Designing a minibinder against a grass globin

The starting design is a 65-residue minibinder with three helices. Its first helix lies in a largely nonpolar cleft of the target, a globin domain-containing protein from the grasses (Poaceae), while the other two touch the surrounding surface.

Target sequence: MAFSEAQEELVLRSWKAMKPDSESIALKFFLRIFEIAPAAKPMFPFLRDAGEDAPLESHPKLKAHAVTVFVMACESATQLRKTGDVKVREATLRRLGATHVRAGVADAHFEVVKTALLDTIEGAVPEMWTPEMKAAWEEAYDQLAAAIKEEMKLAAAA

Starting binder sequence: PPFNFSSAAYRYFLYFSLKYLALAASGNKKAYEEYKKILKELPEEDKEFFREFFKERGLNFEDLF

In silico complex, binder last:
């Protein structure tokens, strides 16, 4: 239901363990997404230029991109319970919340990303992957995704 | 919902990480390109905020593009 203090501690502990290896872990995260949803791969133009046979495991642009996305997702999970006064322009919030962003993402696509994330964390820290750890990451992800889905629902209604 | 979701700055992370990935997973090129256009057309003041926000975390905002 709510993201508890105990769940936050589990997320923080696992993230601390993974953080030194973020580049390798983030790459595995993206490769898992491509495995579950192959249609995602051609959305990244720098991968098309490399050709079909190019090894993704050593692709520098994919690595840089993946680290940025993965770290941001994990950092967001660690911040779910924090409150803070961050100066944010109202016009920027409206633009990103975008009444003009067309609905093009279904719940199933968020579930693809969720599956990839959970599989990746399990693989990265298997000794920490208890049912309680899994539940903590599921709740964190579900709250993050719910915020996006609410914005998309409002945009679709406009 | 309201105040239980933490800093507004981390709502921006959702656009740069989870929404971005979900759009890619959908395979909907038109929707994905429109989302990328919105990000690219952000005012320079806002992009500068995100560059600093990412930099504080050891990341490079431009790596998203």
């Amino acid at each position: 239901m709510a993201f508890s203090e105990a769940q936050e501690e589990l997320v923080l502990r696992s993230w601390k363990a993974m953080k030194p290896d973020s580049e390798s872990i983030a790459l595995k995260f993206f490769l898992r997404i491509f495995e579950i949803a192959p249609a995602a791969k051609p959305m990244f133009p720098f991968l098309r230029d490399a050709g079909e046979d190019a090894p993704l495991e050593s692709h520098p642009k994919l690595k840089a991109h993946a680290v940025t996305v993965f770290v941001m997702a994990c950092e967001s999970a660690t911040q779910l319970r924090k409150t803070g006064d961050v100066k944010v322009r109202e016009a920027t919030l409206r633009r990103l919340g975008a009444t003009h962003v067309r609905a093009g993402v279904a719940d199933a696509h968020f579930e693809v990303v969720k599956t990839a994330l959970l599989d990746t964390i399990e693989g990265a820290v298997p000794e920490m992957w208890t049912p309680e750890m899994k539940a903590a990451w599921e709740e964190a992800y579900d709250q993050l995704a719910a915020a996006i889905k609410e914005e998309m629902k409002l945009a679709a209604a406009a | 919902p309201p105040f239980n979701f933490s800093s507004a700055a981390y709502r921006y992370f959702l656009y740069f990480s989870l929404k971005y990935l979900a759009l890619a997973a959908s395979g909907n090129k038109k929707a994905y390109e429109e989302y990328k256009k919105i990000l690219k057309e952000l005012p320079e003041e806002d992009k500068e905020f995100f560059r600093e926000f990412f930099k504080e975390r050891g990341l490079n905002f431009e790596d998203l593009f």

Binder Leu21 nestles among target Phe29, Phe30, Ile33, Val69 and Val113, and binder Glu41, on the second helix, forms a salt bridge with target Arg95. All structures here are computer models, and all binding effects are predicted from them, not measured. Each round changes the current lead, the best binder so far, and its changes are kept only where stated.

1. Q: Will Tyr12His and Leu59Phe let the binder engage the target more strongly? A: No, less strongly, by prediction. Tyr12, on the first helix, rests against target Val88, Leu93 and Leu96, and loop residue Leu59 against target Thr68, Val71 and Met72. The variant cannot be placed reliably, so contacts cannot explain the decline.

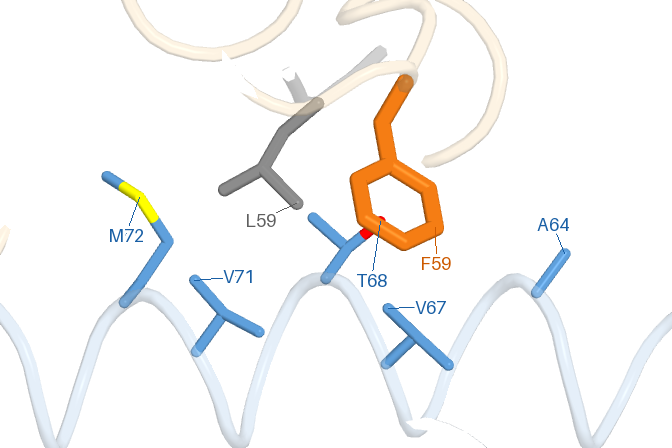
Leu59Phe overlaid on the earlier pose near target Thr68, Val71 and Met72, with the old side chain gray, the new one orange and target residues blue. Here and below, any dashes link polar atoms that lie close in one sampled model; the text follows the consensus of the predictions, so the two can differ.

2. Q: How do Lys19Gly, Ala22Ile and Asp46Glu change affinity for the target? A: They are predicted to raise it greatly. On the first helix, Gly19 trades lysine's contact with target Ile148 for a backbone hydrogen bond to target His100. Ile22 keeps target His109 and Phe110 and adds Val105 and Val113, plausibly filling nonpolar space that alanine leaves empty. Glu46, on the third helix, loses aspartate's hydrogen bond to target Thr92. Credit cannot be divided, and all three enter the current lead.

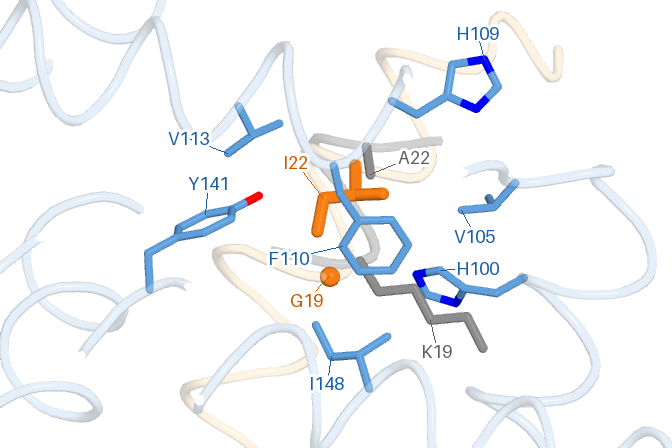
Ala22Ile and Lys19Gly with target His100, Val105, Phe110, Val113 and Ile148.

3. Q: What is the expected affinity change for the variant with Arg11Ile and Tyr35Gln? A: An increase. Arg11, on the first helix, grazes target Asp85, Val86, Val88 and Leu93, whereas isoleucine grazes only the last. On the second helix, Gln35 keeps target Leu96 but gives up His100. These contacts hardly explain the gain, though new ones elsewhere, such as binder Tyr32 against target Phe44, may help. This variant becomes the current lead.

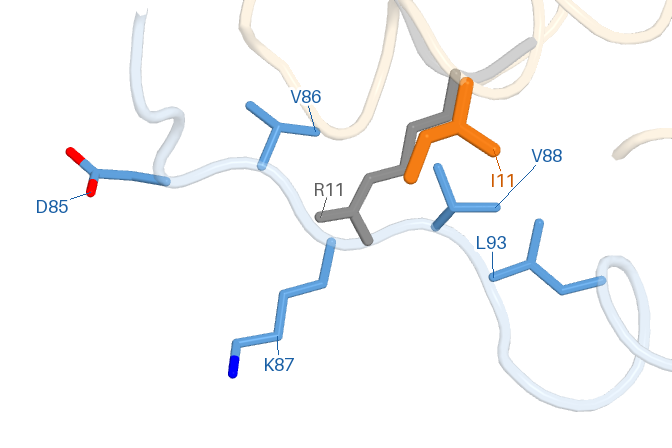
Arg11Ile beside target Asp85, Val86, Val88 and Leu93.

4. Q: Will Ser7Glu and Leu14Lys strengthen binding? A: No, predicted binding is much weaker. Early in the first helix, Glu7 replaces serine's hydrogen bond to the target's Gly84 backbone with a contact to Val86. Lys14 keeps target Leu144 but trades Ile148 for Ala147. This nonpolar patch probably accommodates a charge poorly.

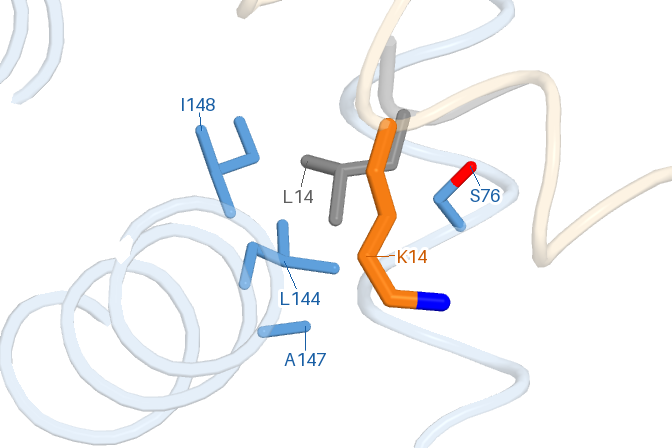
Leu14Lys beside target Leu144, Ala147 and Ile148.

5. Q: How do Asn4Ser and Ser7Glu change affinity? A: They are predicted to lower it. Loop residue 4 loses its faint touch on target Val86, and Glu7 only brushes target Asp85 and Val86. Losing the serine hydrogen bond and bringing two acidic groups near each other may both be costly.

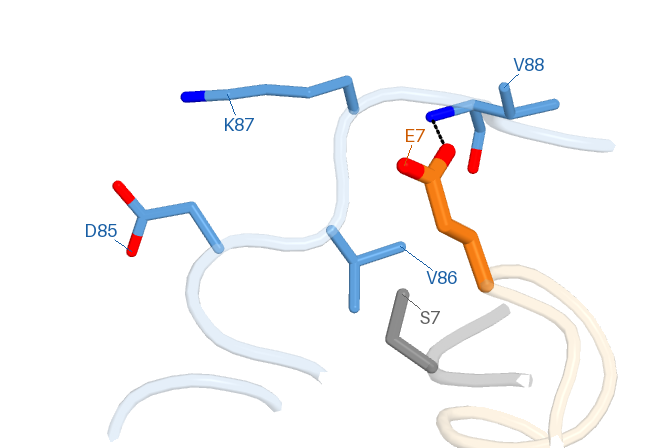
Ser7Glu near target Asp85 and Val86, with the old binder overlaid on the new pose.

6. Q: What is the expected affinity change with Gln35Glu and Glu41Trp? A: A large decrease. Glu35 stays against target Leu96 and adds a hydrogen bond to His100, but Trp41 finds no stable partner. Binder positions 41 and 34 both lose their salt bridges to target Arg95, which may outweigh the new bond.

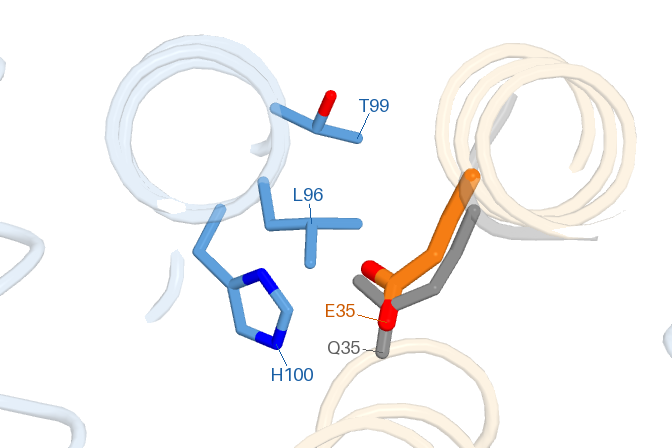
Gln35Glu with target Leu96, Thr99 and His100.

7. Q: Will Pro2Ser, Asn4Ser and Ser7Glu make the binder hold more tightly? A: No, less tightly in the model. Position 2 has no lasting target contact either way, and Ser4 loses asparagine's light one. Glu7 leans on target Val86 instead of bonding to Gly84, again suggesting that serine's small hydroxyl suits this target loop.

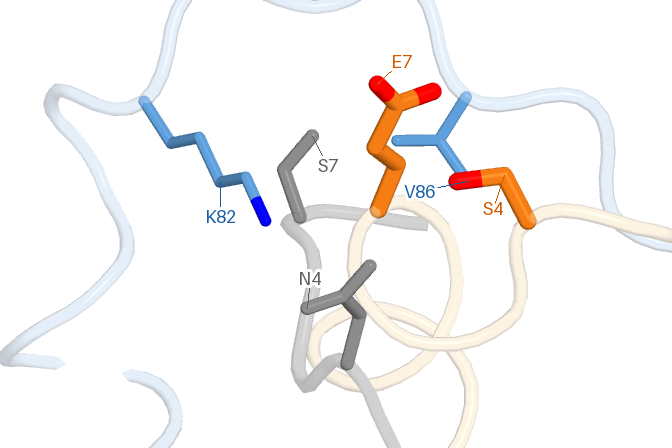
Ser7Glu and Asn4Ser near target Lys82 and Val86, with the old binder overlaid on the new pose.

8. Q: How do Ser7Glu, Leu14Lys and Tyr20Met change affinity? A: They lower predicted affinity sharply. Glu7 forfeits the bond to target Gly84, and Lys14 leaves target Leu144 and Ile148 for Ala147. Neither residue at first-helix position 20 holds a steady contact, so the other two changes seem likelier causes.

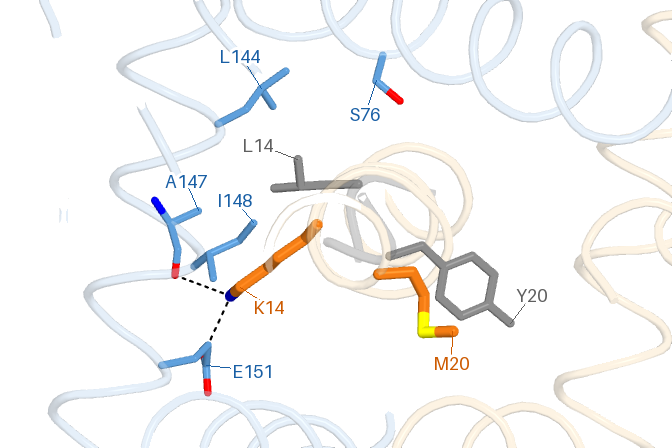
Leu14Lys and Tyr20Met with target Leu144, Ala147 and Ile148.

9. Q: What is the expected affinity change with Ala8Tyr, Ile22His and Lys29Leu? A: A decrease. Ala8 fits against target Val86 and Val88, while bulky tyrosine only skims that loop. His22 gains a hydrogen bond to target Tyr141 but loses Val105 and His109, perhaps a poor trade in a mostly nonpolar pocket. Leu29 keeps target Met43 and removes a positive charge near target Arg48, without rescuing the variant.

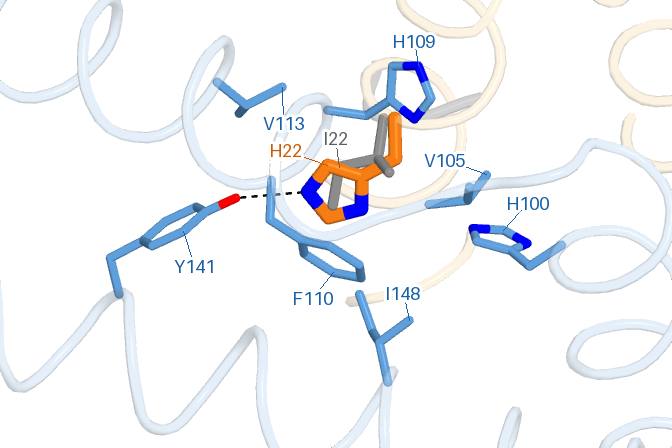
Ile22His among target Val105, His109, Phe110, Val113 and Tyr141.

10. Q: Will Ser6Leu, Tyr10Val and Glu46Arg strengthen the interaction? A: No, it is predicted to weaken greatly. Leu6 and Val10 both meet target Thr83, but valine seems too short to replace tyrosine across target Glu75, Ser76 and Gln79. Glu46 pairs with target Arg89 in the current lead, and reversing its charge switches the partner to target Glu90.

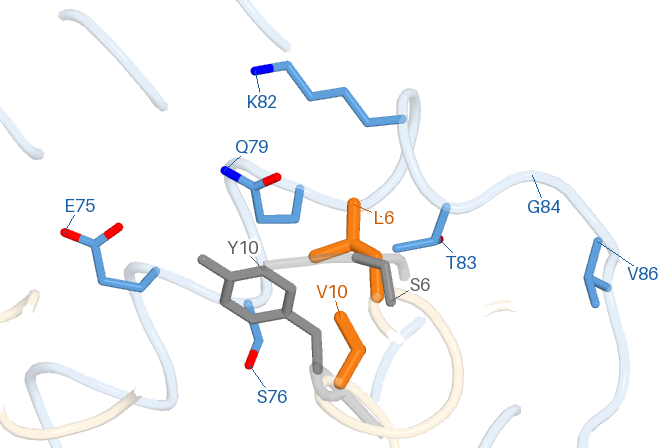
Tyr10Val and Ser6Leu with target Glu75, Ser76, Gln79 and Thr83.

11. Q: How do Ala24Leu, Tyr32Ile and Asp63Asn change affinity? A: Computed affinity falls steeply. Late in the first helix, Leu24 adds target Phe30 and Phe34 to alanine's contacts, yet binder Leu21 loses target Ile33, which suggests crowding. Ile32 keeps target Met43 but loses Phe44, while loop residue Asn63 preserves aspartate's contacts.

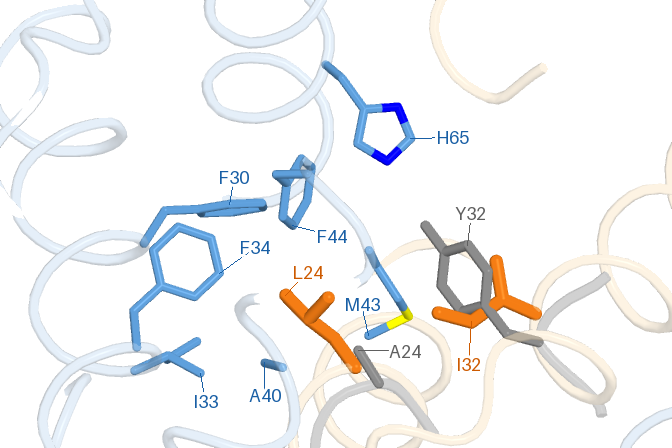
Ala24Leu and Tyr32Ile with target Phe30, Phe34, Met43 and Phe44.

12. Q: What is the expected affinity change with Ser17Asp, Glu33Asp and Leu64Glu? A: A large decrease. Midway along the first helix, Asp17 keeps target Val69 but loses Met72 and Ala73. Asp33 gains a salt bridge to target Arg48, and Glu64, in the binder's tail, leaves target Met72 while hydrogen bonding to His65 and Thr68. Burying charge may cost more than these bonds repay.

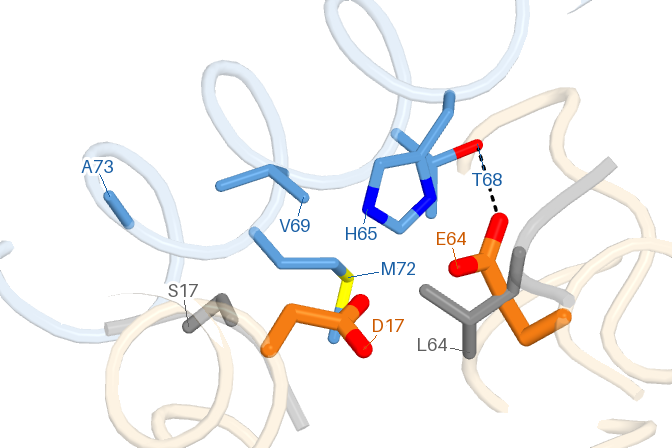
Ser17Asp and Leu64Glu with target His65, Thr68, Val69 and Met72.

13. Q: Will Leu14Arg, Ile22Ala and Gln35Phe let the binder engage more strongly? A: No, less strongly, as modelled. Arg14 retains leucine's partners and adds target Ala147, but brings charge to a nonpolar patch. Phe35 touches target Leu96 as glutamine does. Ala22 no longer reaches target Val105 or Val113, probably leaving that pocket underfilled.

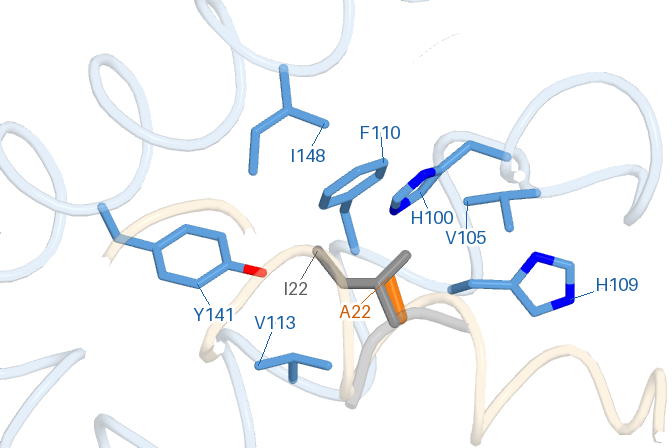
Ile22Ala among target Val105, His109, Phe110 and Val113.

14. Q: How do Leu14Tyr, Ile22Ala and Ser26Gly change affinity? A: They are predicted to lower it greatly. Tyr14 trades target Leu144 for Ala147, Ala22 retains only target Phe110, and Gly26 nearly loses serine's contact with target His109. Thinner packing along the first helix is a likely cause.

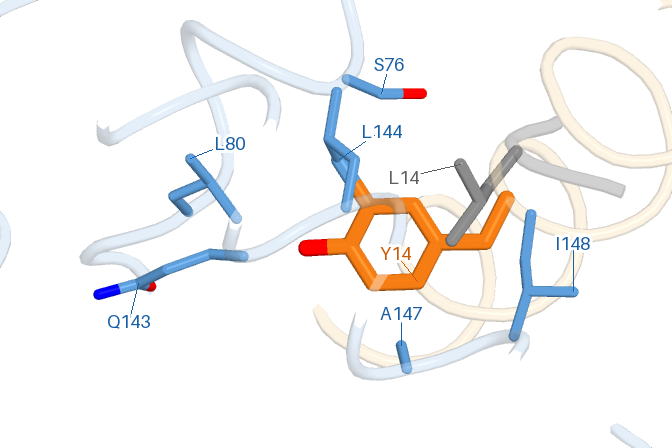
Leu14Tyr beside target Leu144, Ala147 and Ile148.

15. Q: What is the expected affinity change with Tyr10Leu, Phe16Leu and Glu33Lys? A: A large decrease. Leu10 loses target Glu75, Ser76 and Gln79, and Leu16 loses target Leu96. Both make only glancing contacts, suggesting that the broad aromatic rings matter. Lys33 gives up glutamate's faint touch on target Met43 and Pro45.

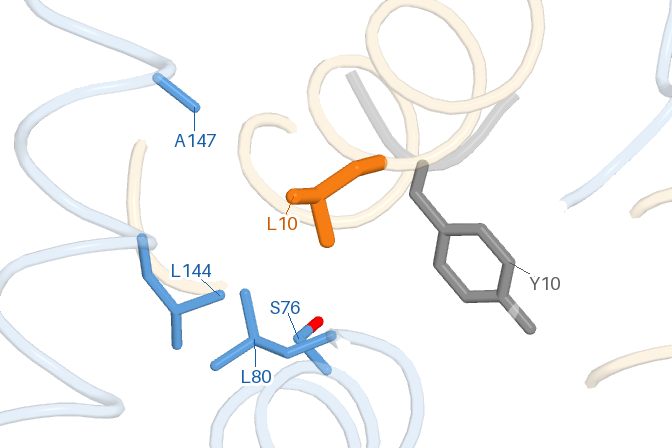
Tyr10Leu near target Ser76, Leu80 and Leu144, with the old binder overlaid on the new pose.

16. Q: Will Ile11Ala and Leu14Lys tighten binding? A: No, modelled binding is far weaker. Ala11 loses a light contact with target Leu93, and Lys14 keeps target Leu144 but not Ile148. Both remove nonpolar contact, which may account for the drop.

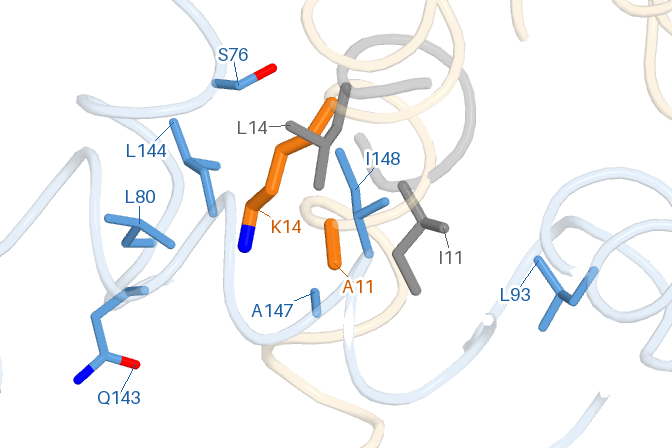
Leu14Lys and Ile11Ala with target Leu93, Leu144 and Ile148.

17. Q: How do Ser7Glu and Ile11Ala change affinity? A: Predicted affinity drops sharply. Glu7 exchanges the bond to target Gly84 for contact with Val86, and Ala11 falls short of target Leu93. Binder Tyr12, Phe16 and Ile22 each lose a contact too, hinting that the whole helix sits differently.

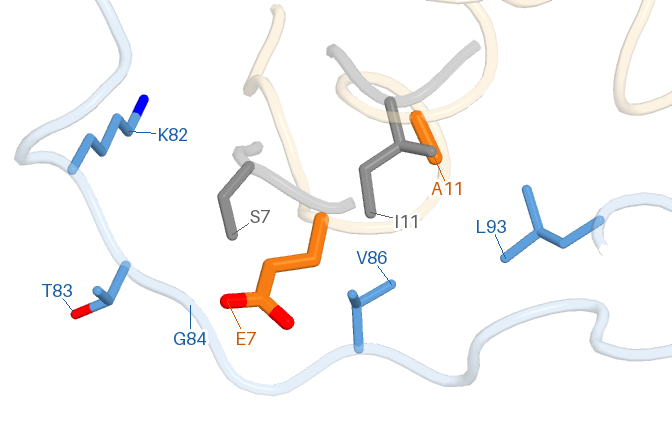
Ser7Glu and Ile11Ala with target Gly84, Val86 and Leu93.

18. Q: What is the expected affinity change with Tyr12Phe, Ile22Met and Glu41Tyr? A: A large decrease. Met22 reaches the same target residues as isoleucine. Phe12, lacking the hydroxyl, loses target Val88 and Thr92, and neutral Tyr41 loses the salt bridge to target Arg95. Those losses offer the likelier explanation.

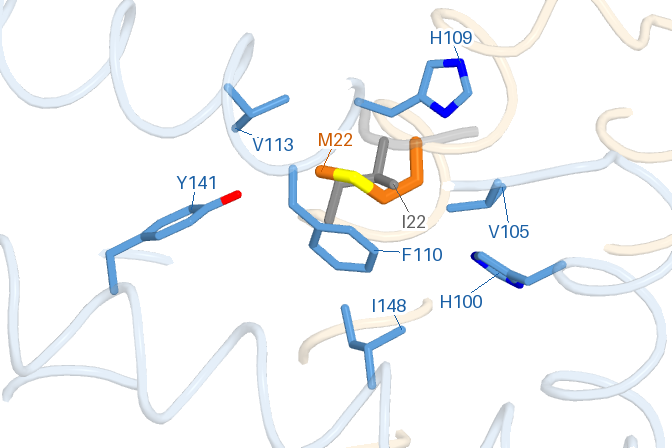
Ile22Met among target Val105, His109, Phe110 and Val113.

19. Q: Will Phe13Lys, Phe49Ile and Phe65Thr let the binder engage more strongly? A: No, less strongly, by prediction. Lys13 still lies against target Met72, third-helix position 49 has no stable partner either way, and terminal Thr65 loses only a brush with target His65. The contacts leave this result largely unexplained.

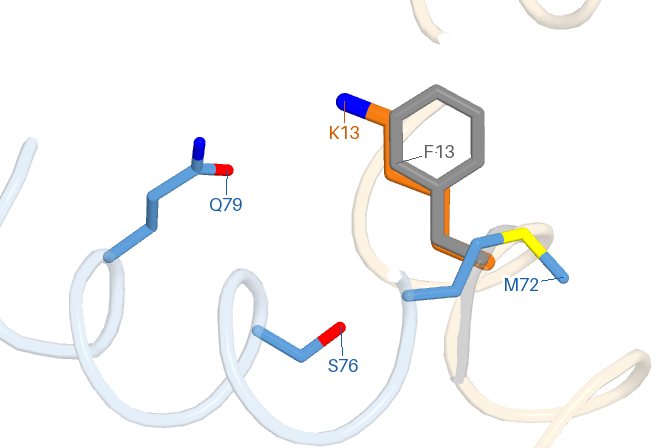
Phe13Lys beside target Met72, Ser76 and Gln79.

The best design comes from round 3 and carries Arg11Ile, Lys19Gly, Ala22Ile, Tyr35Gln and Asp46Glu. Its interface is modelled with confidence, and it is predicted to bind far better than the starting design.

Final binder sequence: PPFNFSSAAYIYFLYFSLGYLILAASGNKKAYEEQKKILKELPEEEKEFFREFFKERGLNFEDLF

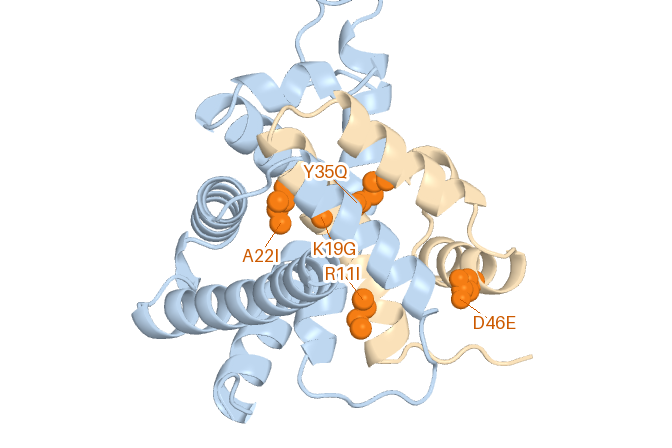
The final complex, with the target pale blue, the binder pale orange and side chains that differ from the start as orange spheres.

Because no change is tested alone, preferences at single positions are inferences. The predictions favor a first helix that carries the interface with aliphatic side chains: Leu14 against target Leu144 and Ile148, the unvaried Leu18 and Leu21 in the cleft, and Ile22 reaching target Val105 and Val113. They favor aromatic rings at binder Tyr10, Tyr12, Phe16 and Tyr32, and small residues at binder Ser7, Ala8, Ser17, Gly19 and Ala24. Around this core, they favor binder glutamates at 34 and 41 for target Arg95, and at 46 for target Arg89.

The predictions argue against charge at binder positions 7, 14 and 17, bulk at 8 and 24, a small or polar residue at 22, and removing the acids that meet those arginines. An added hydrogen bond or salt bridge is no assurance of better predicted binding when nonpolar packing is lost along with it.